Mutating a nanobody against a Streptococcus phage protein

The target is a phage protein from Streptococcus, or possibly one domain of it: MNKERAINLLDQLSSIIAGKEEEIGKEKTGKLQSALLVAKEDVASKEGVALESSLSRFVQIISKASLPGANLRFTDQERPVWEEFKALTEKAREDGQRGLHLTI

The binder starts as this nanobody, numbered sequentially and not by an antibody scheme: QVQLVESGGGMVQPGGSLRLSCAASGFTISDYMMSWVRRAPGKGPEWVSTILTITDGTYYADSVKGRFTISRDNAKNTLYLQMNSLKPEDTALYYCARPSYSSFGPGGFGHWGQGTQVTVSS

Modelled complex:
């Protein structure tokens, strides 16, 4: 995984989420910002399957916040950032799965 | 030393076409999401389009969807915006940008070019 690009996208997501406080409230904004911080720390400090598992959990947290009945919504301008980050994590999972397959 | 240089603007009649170019230097364009942003007279910046890196997905503002096409040539390190069916409301200074965390917050945007003027008038 390209860690510099991942951190750049997480920083963009943090700026997007900061702008959502009026829509989703202080508590949810704080929880999402905490999840972003953990994801950034894990990108900096973890590798392989441990990093993939951490980022998969982060993706589930954001995806759940945007389900019907939850209030997180990305604008047309914001959605590319989220889609690019999801694609980055899926590519990292696929690359790790190939490596694990070859060793089994 | 990131530089972005836009070109290809000009005057065109309604219904006309233009292709904008953005030559990038100091970084590899295929490694970053790239955007077009425009600033009409008397208005703030308006996001126009973004191209992704991993999936090559493209995204457009509703006002330009179906008329504009973002693309890039990685060999030339250049971003493009093909603009068809131009309208007077498309008149603006067009910038290419490499988005950053500041693109979504107060106080600024990522790296920009100097802009290229597009004027749609009869």
């Amino acid at each position: 995984m390209n860690k510099e690009r991942a951190i750049n996208l997480l920083d963009q997501l943090s700026s997007i989420i900061a702008g959502k406080e009026e829509e989703i409230g202080k508590e949810k904004t704080g929880k999402l910002q905490s999840a972003l911080l953990v994801a950034k720390e894990d990108v900096a400090s973890k590798e392989g399957v441990a990093l993939e598992s951490s980022l998969s959990r982060f993706v589930q947290i954001i995806s759940k916040a945007s389900l019907p009945g939850a209030n997180l919504r990305f604008t047309d301008q914001e959605r590319p950032v989220w889609e690019e980050f999801k694609a980055l994590t899926e590519k990292a999972r696929e690359d790790g799965q190939r490596g694990l397959h070859l060793t089994i | 030393q990131v530089q972005l240089v836009e070109s290809g603007g000009g005057m065109v009649q309604p219904g006309g076409s233009l292709r904008l170019s953005c030559a990038a230097s100091g970084f590899t364009i295929s490694d970053y999401m790239m955007s077009w942003v425009r600033r009409a007279p008397g208005k703030g910046p308006e996001w126009v389009s973004t191209i992704l890196t991993i999936t090559d997905g493209t995204y457009y503002a509703d006002s330009v969807k179906g008329r504009f096409t973002i693309s890039r040539d990685n060999a030339k390190n250049t971003l493009y915006l093909q603009m068809n069916s131009l309208k007077p409301e498309d008149t603006a200074l067009y910038y290419c940008a490499r988005p950053s965390y500041s693109s979504f917050g107060p106080g600024g945007f990522g790296h920009w070019g100097q802009g290229t003027q597009v004027t749609v008038s009869s």

None of these binders has been made or assayed; all structures and outcomes are computed predictions.

The first variant carries Pro106Leu, at a CDR3 position with no steady hold on the target. It is disfavored by the calculation, so the starting design remains the incumbent. Leucine finds no partner, while binder Tyr101 loses target Asp11 and Ser15, and binder Phe104 loses target Gln12. Proline may help shape the loop for its neighbors.

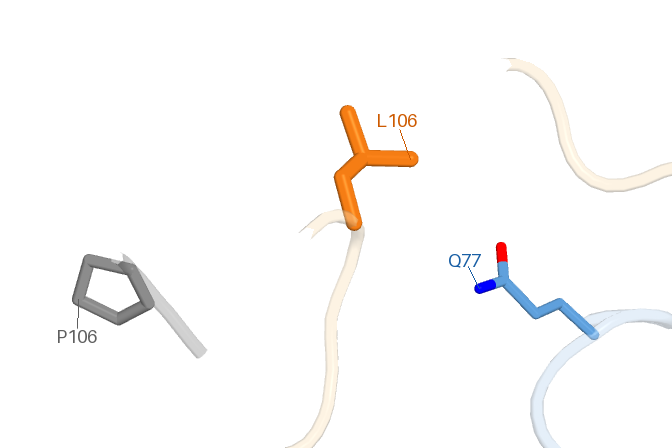
Pro106Leu near target Gln77, with the old binder laid onto the new pose; old side chains are gray, new ones orange and target residues blue. The close-ups each come from a single predicted structure, whose polar contacts are dashed; the text goes by what most predictions agree on, which may be fewer bonds.

The second variant combines Asp56Gly in CDR2 with Pro99Leu, Ser100Asp and Gly110Ala in CDR3. Pro99 grazes target Asn8 and Gln12, Ser100 grazes Gln12, and the others make no lasting contact. A much weaker binder is expected. No reliable binding pose emerges, and the blame cannot be assigned to one mutation.

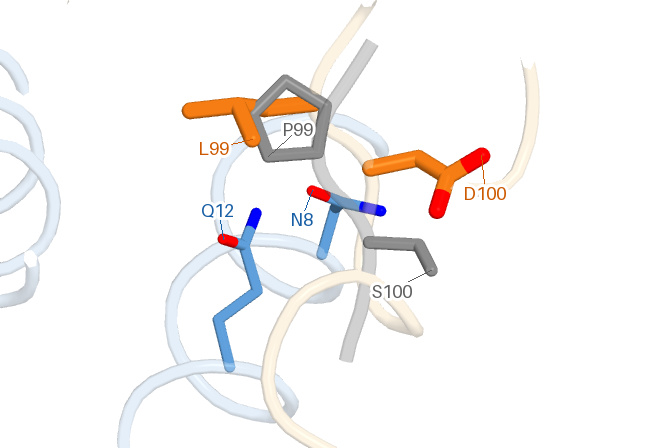
Ser100Asp and Pro99Leu with target Asn8 and Gln12.

Next come Thr53Ser and Tyr59Phe in CDR2, with Pro99Tyr and Ser103Gly in CDR3. Thr53 hydrogen-bonds to target Arg5 and Glu84, and Tyr59 rests on target Arg79 and Pro80. Pro99 only brushes target Asn8 and Gln12, as Ser103 does Gln77. The calculation favors this variant, and all four mutations pass into the incumbent. Ser53 keeps the hydrogen bonds, and Phe59 adds target Glu83. Tyr99 bonds to the backbone of target Gln77 and lies against Val81, while binder Tyr101 shifts onto target Gln12, Ser15 and Ile16. Broader packing may explain the gain, though no mutation is isolated.

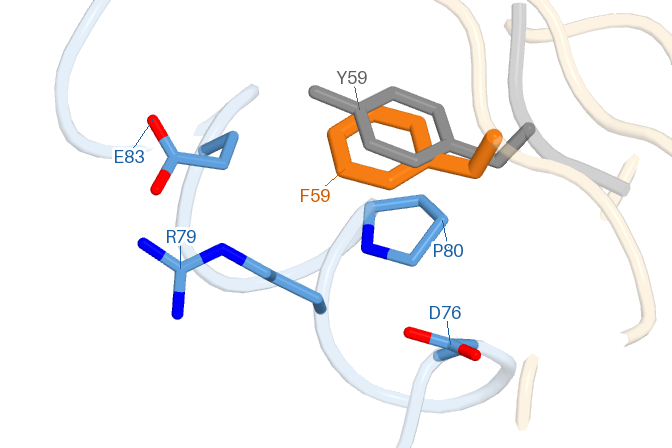
Tyr59Phe with target Asp76, Arg79, Pro80 and Glu83.

Two reversions, Ser53Thr and Phe59Tyr, are then joined by Phe104Tyr in CDR3. Ser53 bonds to target Arg5 and Glu84, Phe59 covers target Arg79, Pro80 and Glu83, and Phe104 touches target Gln77. The set is strongly disfavored by the calculation. Tyr59 keeps the same neighbors, but Thr53 lacks the Arg5 bond, Tyr104 has no steady partner, and binder Ile54 loses its backbone bond to Glu84. Any of the three could be responsible.

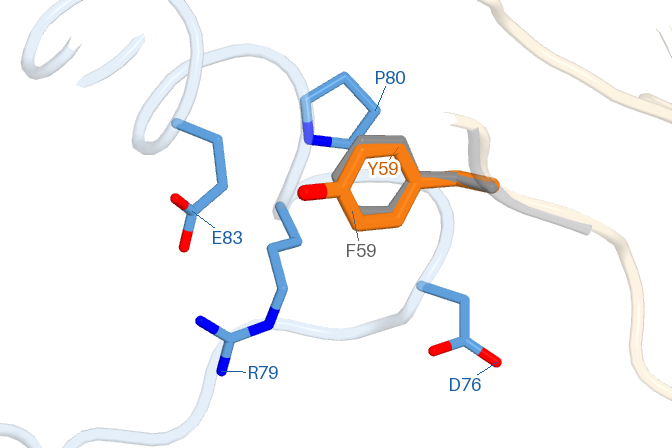
Phe59Tyr with target Asp76, Arg79, Pro80 and Glu83.

Leu52Arg replaces a CDR2 leucine lying against target Pro80, Glu83 and Glu84. This variant is expected to be a far weaker binder, and it cannot be placed with confidence. Despite the nearby glutamates, the site probably suits a compact nonpolar group better than a long, charged one.

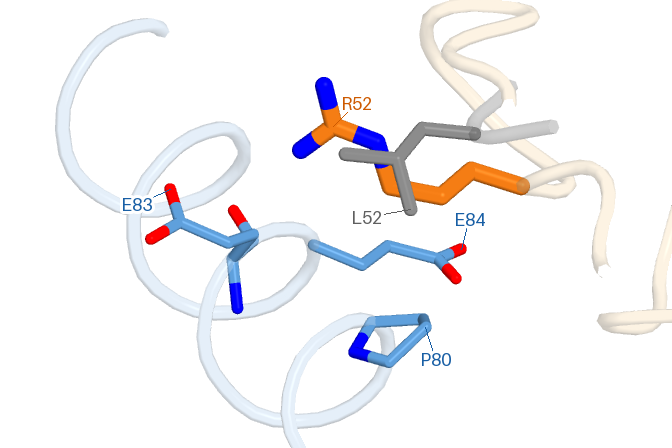
Leu52Arg with target Pro80, Glu83 and Glu84.

Ile54His alters a CDR2 residue that sits on target Glu84, Ala87 and Leu88 and bonds to Glu84 through its backbone. The calculation strongly disfavors it and finds no dependable pose. A polar ring may be a poor match for the aliphatic surface of Ala87 and Leu88.

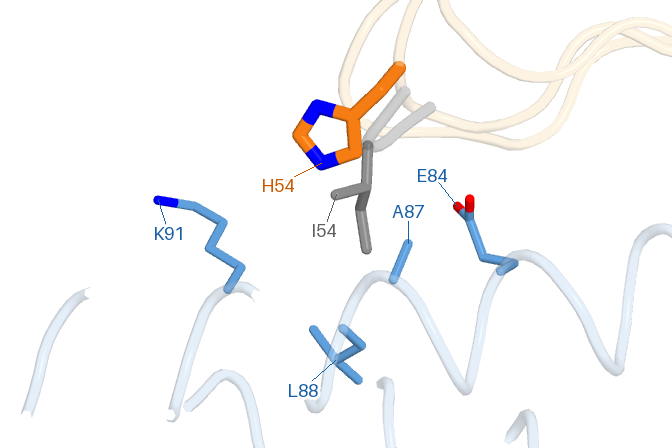
Ile54His, laid onto the earlier pose, with target Glu84, Ala87, Leu88 and Lys91.

Another variant brings together Asp56Ser in CDR2 and Phe104Pro and Gly108Ala in CDR3. Of the old residues, only Phe104 has a steady partner, target Gln77. A stronger binder is expected, and the incumbent takes on all three. None of the new residues holds the target, although binder Met33 regains contact with target Val81. Proline and alanine might stiffen CDR3 usefully, but the contacts explain little.

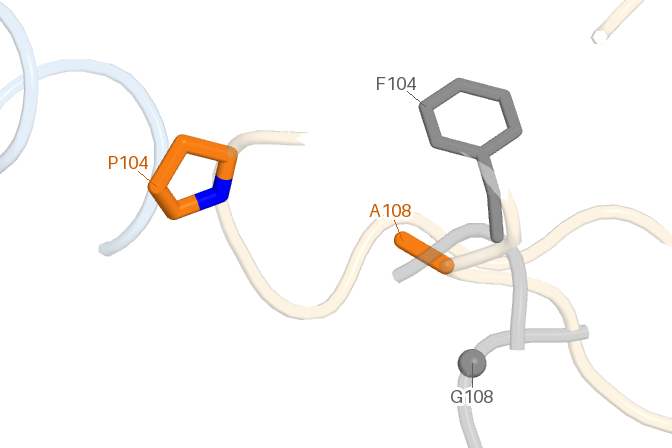
Phe104Pro and Gly108Ala, with the old binder laid onto the new pose.

Phe59Trp enlarges the ring that covers target Arg79, Pro80 and Glu83. It is heavily disfavored by the calculation. Tryptophan meets the same residues, so the contacts give no reason; its shape may simply fit less well.

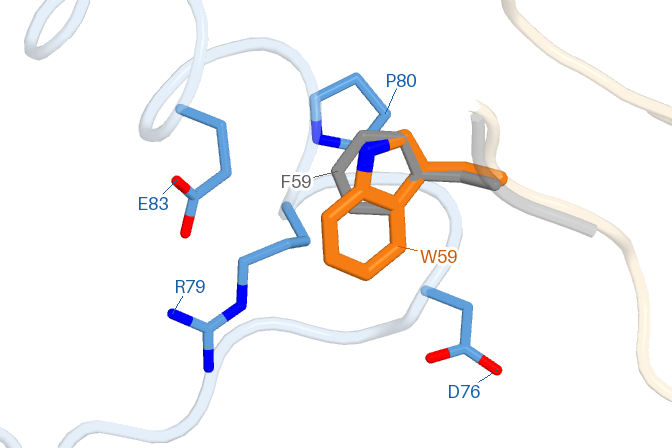
Phe59Trp with target Asp76, Arg79, Pro80 and Glu83.

Ser53Tyr, Tyr101His and Gly105Leu are tried together. Ser53 bonds to target Glu84, and Gly105 in CDR3 skims target Gln77. Tyr101 spreads over target Gln12, Ser15, Ile16 and Glu78, with a backbone bond to Gln12. The result is expected to be a much weaker binder, with no trustworthy pose. Crowding at position 53 and reduced packing at 101 are both plausible causes.

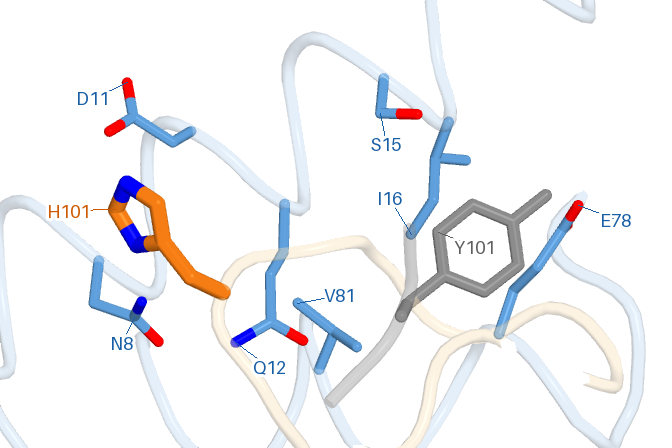
Tyr101His, laid onto the earlier pose, with target residues including Gln12, Ser15, Ile16 and Glu78.

The next variant contains Asp31Tyr, Ser53Lys, Tyr99His and Tyr101Glu. In CDR1, the backbone of Asp31 bonds to target Arg5; the other three residues bond to target Glu84, Gln77 and Gln12, respectively. The calculation disfavors it by a wide margin, and its placement is uncertain. With all three loops altered, no single cause can be identified.

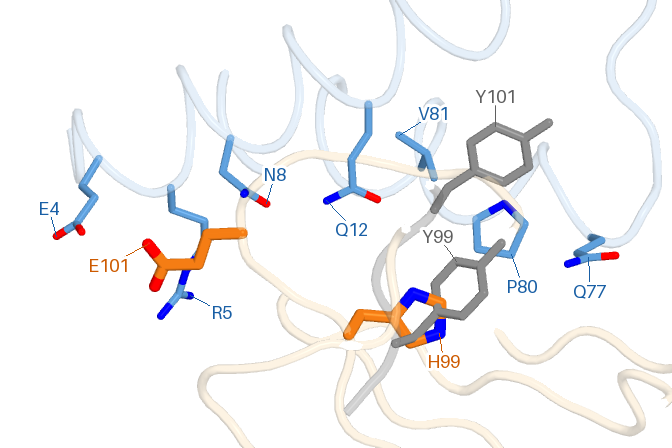
Tyr101Glu and Tyr99His, laid onto the earlier pose, with target residues including Arg5, Gln12 and Gln77.

Met33Thr in CDR1 accompanies Tyr101Leu and Gly103Val. Met33 lies across target Pro80, Val81 and Glu84, Tyr101 covers the patch around target Gln12 and Ile16, and Gly103 just reaches target Ser15. This combination is expected to be a far weaker binder. No convincing complex forms in the model, perhaps because the shorter side chains leave gaps or valine strains the loop.

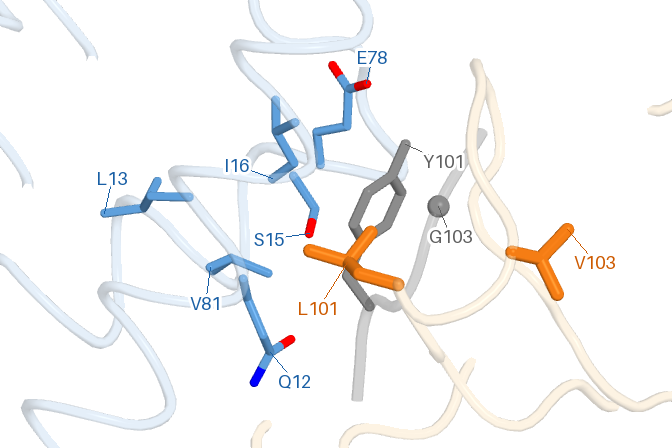
Tyr101Leu and Gly103Val with target residues including Gln12, Ser15, Ile16 and Val81.

Leu52Asn puts an amide of similar size where leucine meets target Pro80, Glu83 and Glu84. The calculation disfavors it. Asparagine hydrogen-bonds to Glu84 but gives up Pro80 and Glu83, and binder Asp31 loses its bond to target Arg5. As with arginine, polarity seems a poor substitute for nonpolar packing here.

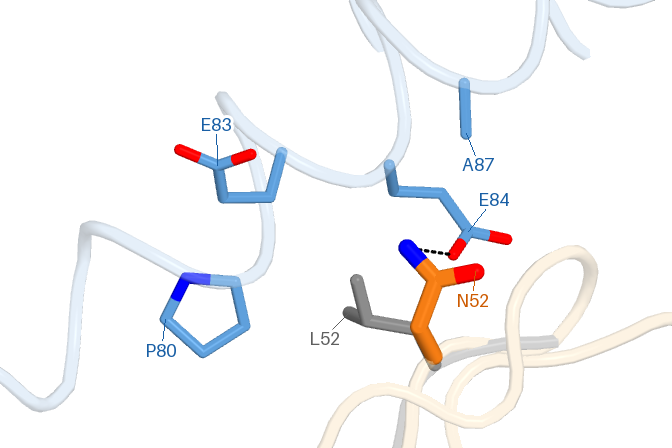
Leu52Asn with target Pro80, Glu83, Glu84 and Ala87.

Ile54Leu, Tyr99Trp and Ser102Ile follow. Ile54 rests on target Glu84, Ala87 and Leu88, Tyr99 bonds to the backbone of target Gln77, and Ser102 in CDR3 grazes target Ser15. The trio is strongly disfavored by the calculation. Leu54 preserves the packing and makes a backbone bond to Glu84, but Trp99 loses the Gln77 bond and Ile102 finds no partner. Binder Tyr101 also loses its bond to target Gln12 and its contact with Ser15 and Glu78, suggesting that the trouble lies in CDR3.

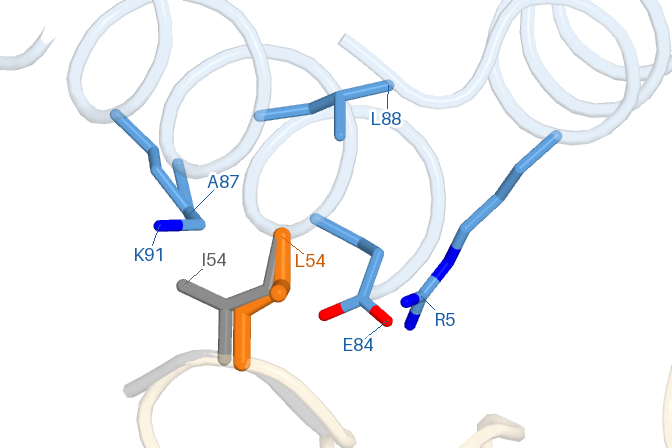
Ile54Leu with target Arg5, Glu84, Ala87, Leu88 and Lys91.

Gly110Asp adds a charge at a CDR3 position with no lasting target contact. It is favored by the calculation and joins the incumbent. Asp110 does not engage the target either, so it probably acts through loop conformation. Binder Tyr99 trades its bond to target Gln77 for one to Gln12, binder Ile54 shifts from target Glu84 to Lys91, and binder Met33 releases target Val81.

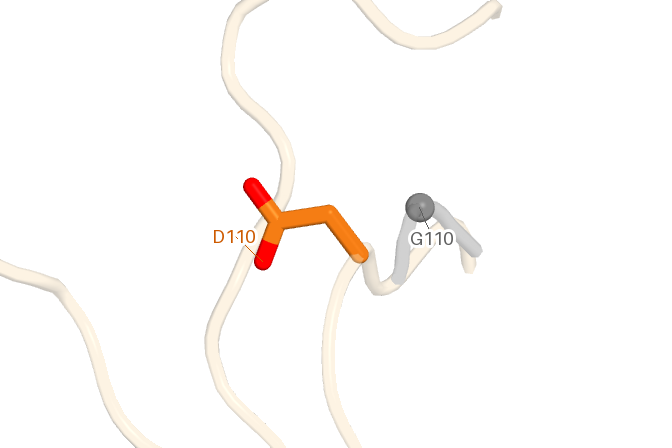
Gly110Asp in the binder.

Phe59Tyr, now on its own, adds a hydroxyl to the ring over target Arg79, Pro80 and Glu83. A much weaker binder is expected. The ring keeps its neighbors, but binder Tyr101 and Gly103 lose backbone bonds to target Gln12, and binder Ile54 leaves target Lys91. Like tryptophan, tyrosine adds bulk and a polar group, which may change how the nanobody sits.

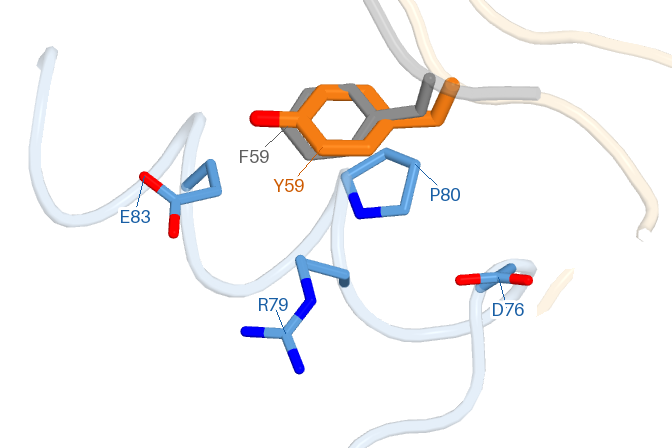
Phe59Tyr with target Asp76, Arg79, Pro80 and Glu83.

Ser100Gly removes the side chain from a CDR3 residue whose backbone bonds to target Gln12. The calculation disfavors this sharply. The glycine backbone bonds to target Asn8 instead, and binder Tyr101 and Gly103 also lose their Gln12 bonds. Added flexibility may let the loop slip along the target helix.

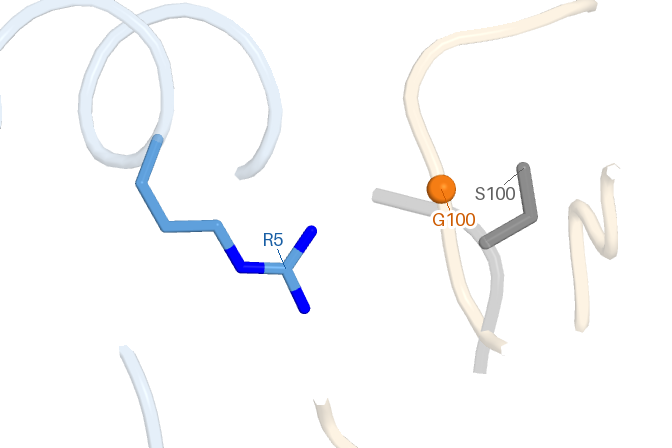
Ser100Gly with target Arg5.

Ser53Arg, Ile54Trp and Tyr99His make up another variant. Ser53 bonds to target Glu84, Ile54 lies on target Ala87, Leu88 and Lys91, and Tyr99 bonds to target Gln12. It is expected to be a far weaker binder, and no pose is well supported. Two bulky residues could overcrowd CDR2, though histidine may also contribute.

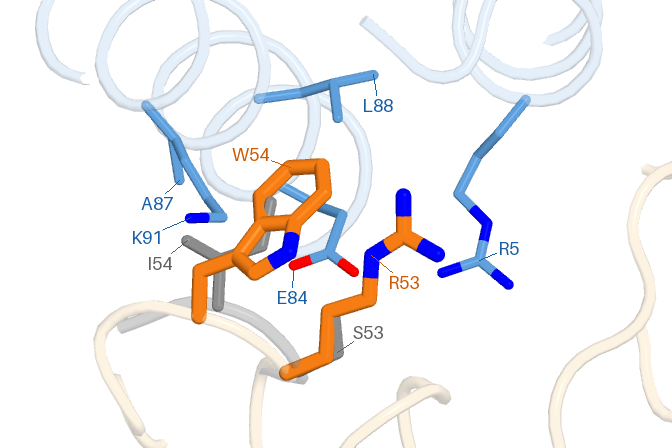
Ile54Trp and Ser53Arg, laid onto the earlier pose, with target Arg5, Glu84, Ala87, Leu88 and Lys91.

Tyr101Asp replaces a residue that, in this incumbent, leans on target Arg5 and Leu9, hydrogen-bonds to Glu84 and makes a backbone bond to Gln12. The mutation is strongly disfavored by the calculation. Aspartate manages only a backbone bond to target Asn8. Binder Tyr99 loses its Gln12 bond, and the salt bridge from binder Lys65 to target Asp76 breaks. A short acid presumably cannot replace the ring's packing and may be repelled by Glu84.

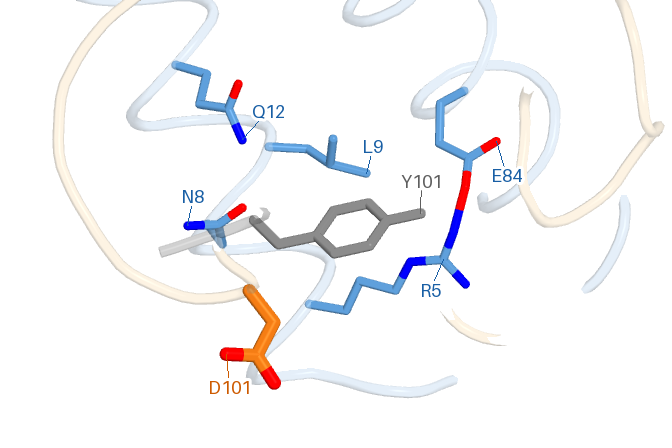
Tyr101Asp with target Arg5, Asn8, Leu9, Gln12 and Glu84.

Phe59Tyr is also combined with Tyr101Trp and Gly107Thr. Phe59 covers target Arg79, Pro80 and Glu83, Tyr101 links target Arg5, Leu9, Gln12 and Glu84, and Gly107 in CDR3 brushes target Gln77. The expectation is a much weaker binder. Tyr59 keeps its neighbors, Trp101 retains only Arg5, and Thr107 skims Gln12, which binder Tyr99 releases. Because Phe59Tyr is costly alone, the share of the other two is unclear.

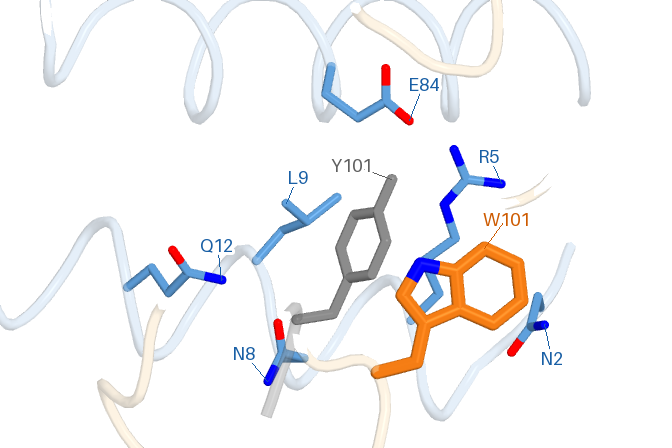
Tyr101Trp with target residues including Arg5, Leu9, Gln12 and Glu84.

The best design overall carries Thr53Ser, Asp56Ser, Tyr59Phe, Pro99Tyr, Ser103Gly, Phe104Pro, Gly108Ala and Gly110Asp. Its interface is modelled with confidence, and it is expected to be a much stronger binder than the starting nanobody.

Its sequence is: QVQLVESGGGMVQPGGSLRLSCAASGFTISDYMMSWVRRAPGKGPEWVSTILSITSGTFYADSVKGRFTISRDNAKNTLYLQMNSLKPEDTALYYCARYSYSGPGPGAFDHWGQGTQVTVSS

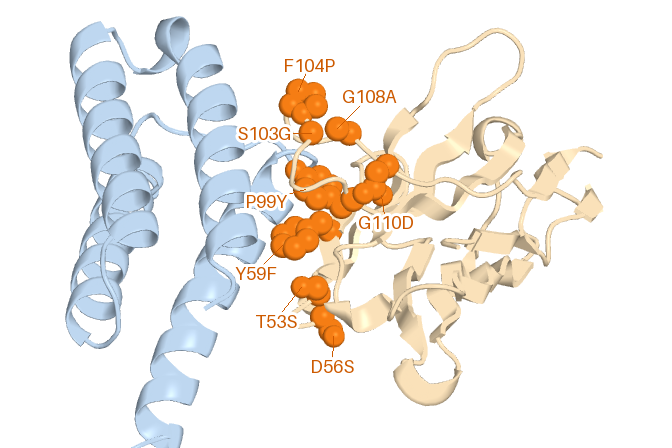
The whole complex, with the target pale blue, the binder pale orange and side chains that differ from the start as orange spheres.

Against this target, the predictions favor close, largely nonpolar packing along the helix from Arg79 to Lys91. Binder Met33, Thr50 and Leu52 gather around target Pro80, and aliphatic Ile54 covers target Ala87, Leu88 and Lys91. A small hydroxyl residue at binder position 53 bonds to target Glu84, and phenylalanine is preferred to tyrosine or tryptophan at 59. In the binder framework, Trp47 and Lys65 meet target Asp76.

In CDR3, the predictions favor a loop that holds target Gln12 through Tyr99 and the backbones of Ser100, Tyr101 and Gly103. Tyr101 supplies both a ring for packing and a bond to target Glu84, while Pro106 comes to rest on target Ile16, Gln77, Glu78 and Val81. Residues outside the interface, such as binder Asp110, can matter too. The changes to avoid are polar replacements for Leu52 or Ile54, a larger ring at 59, glycine at 100 and aspartate at 101. Bulky residues at 53 are also suspect, although they appear only alongside other mutations.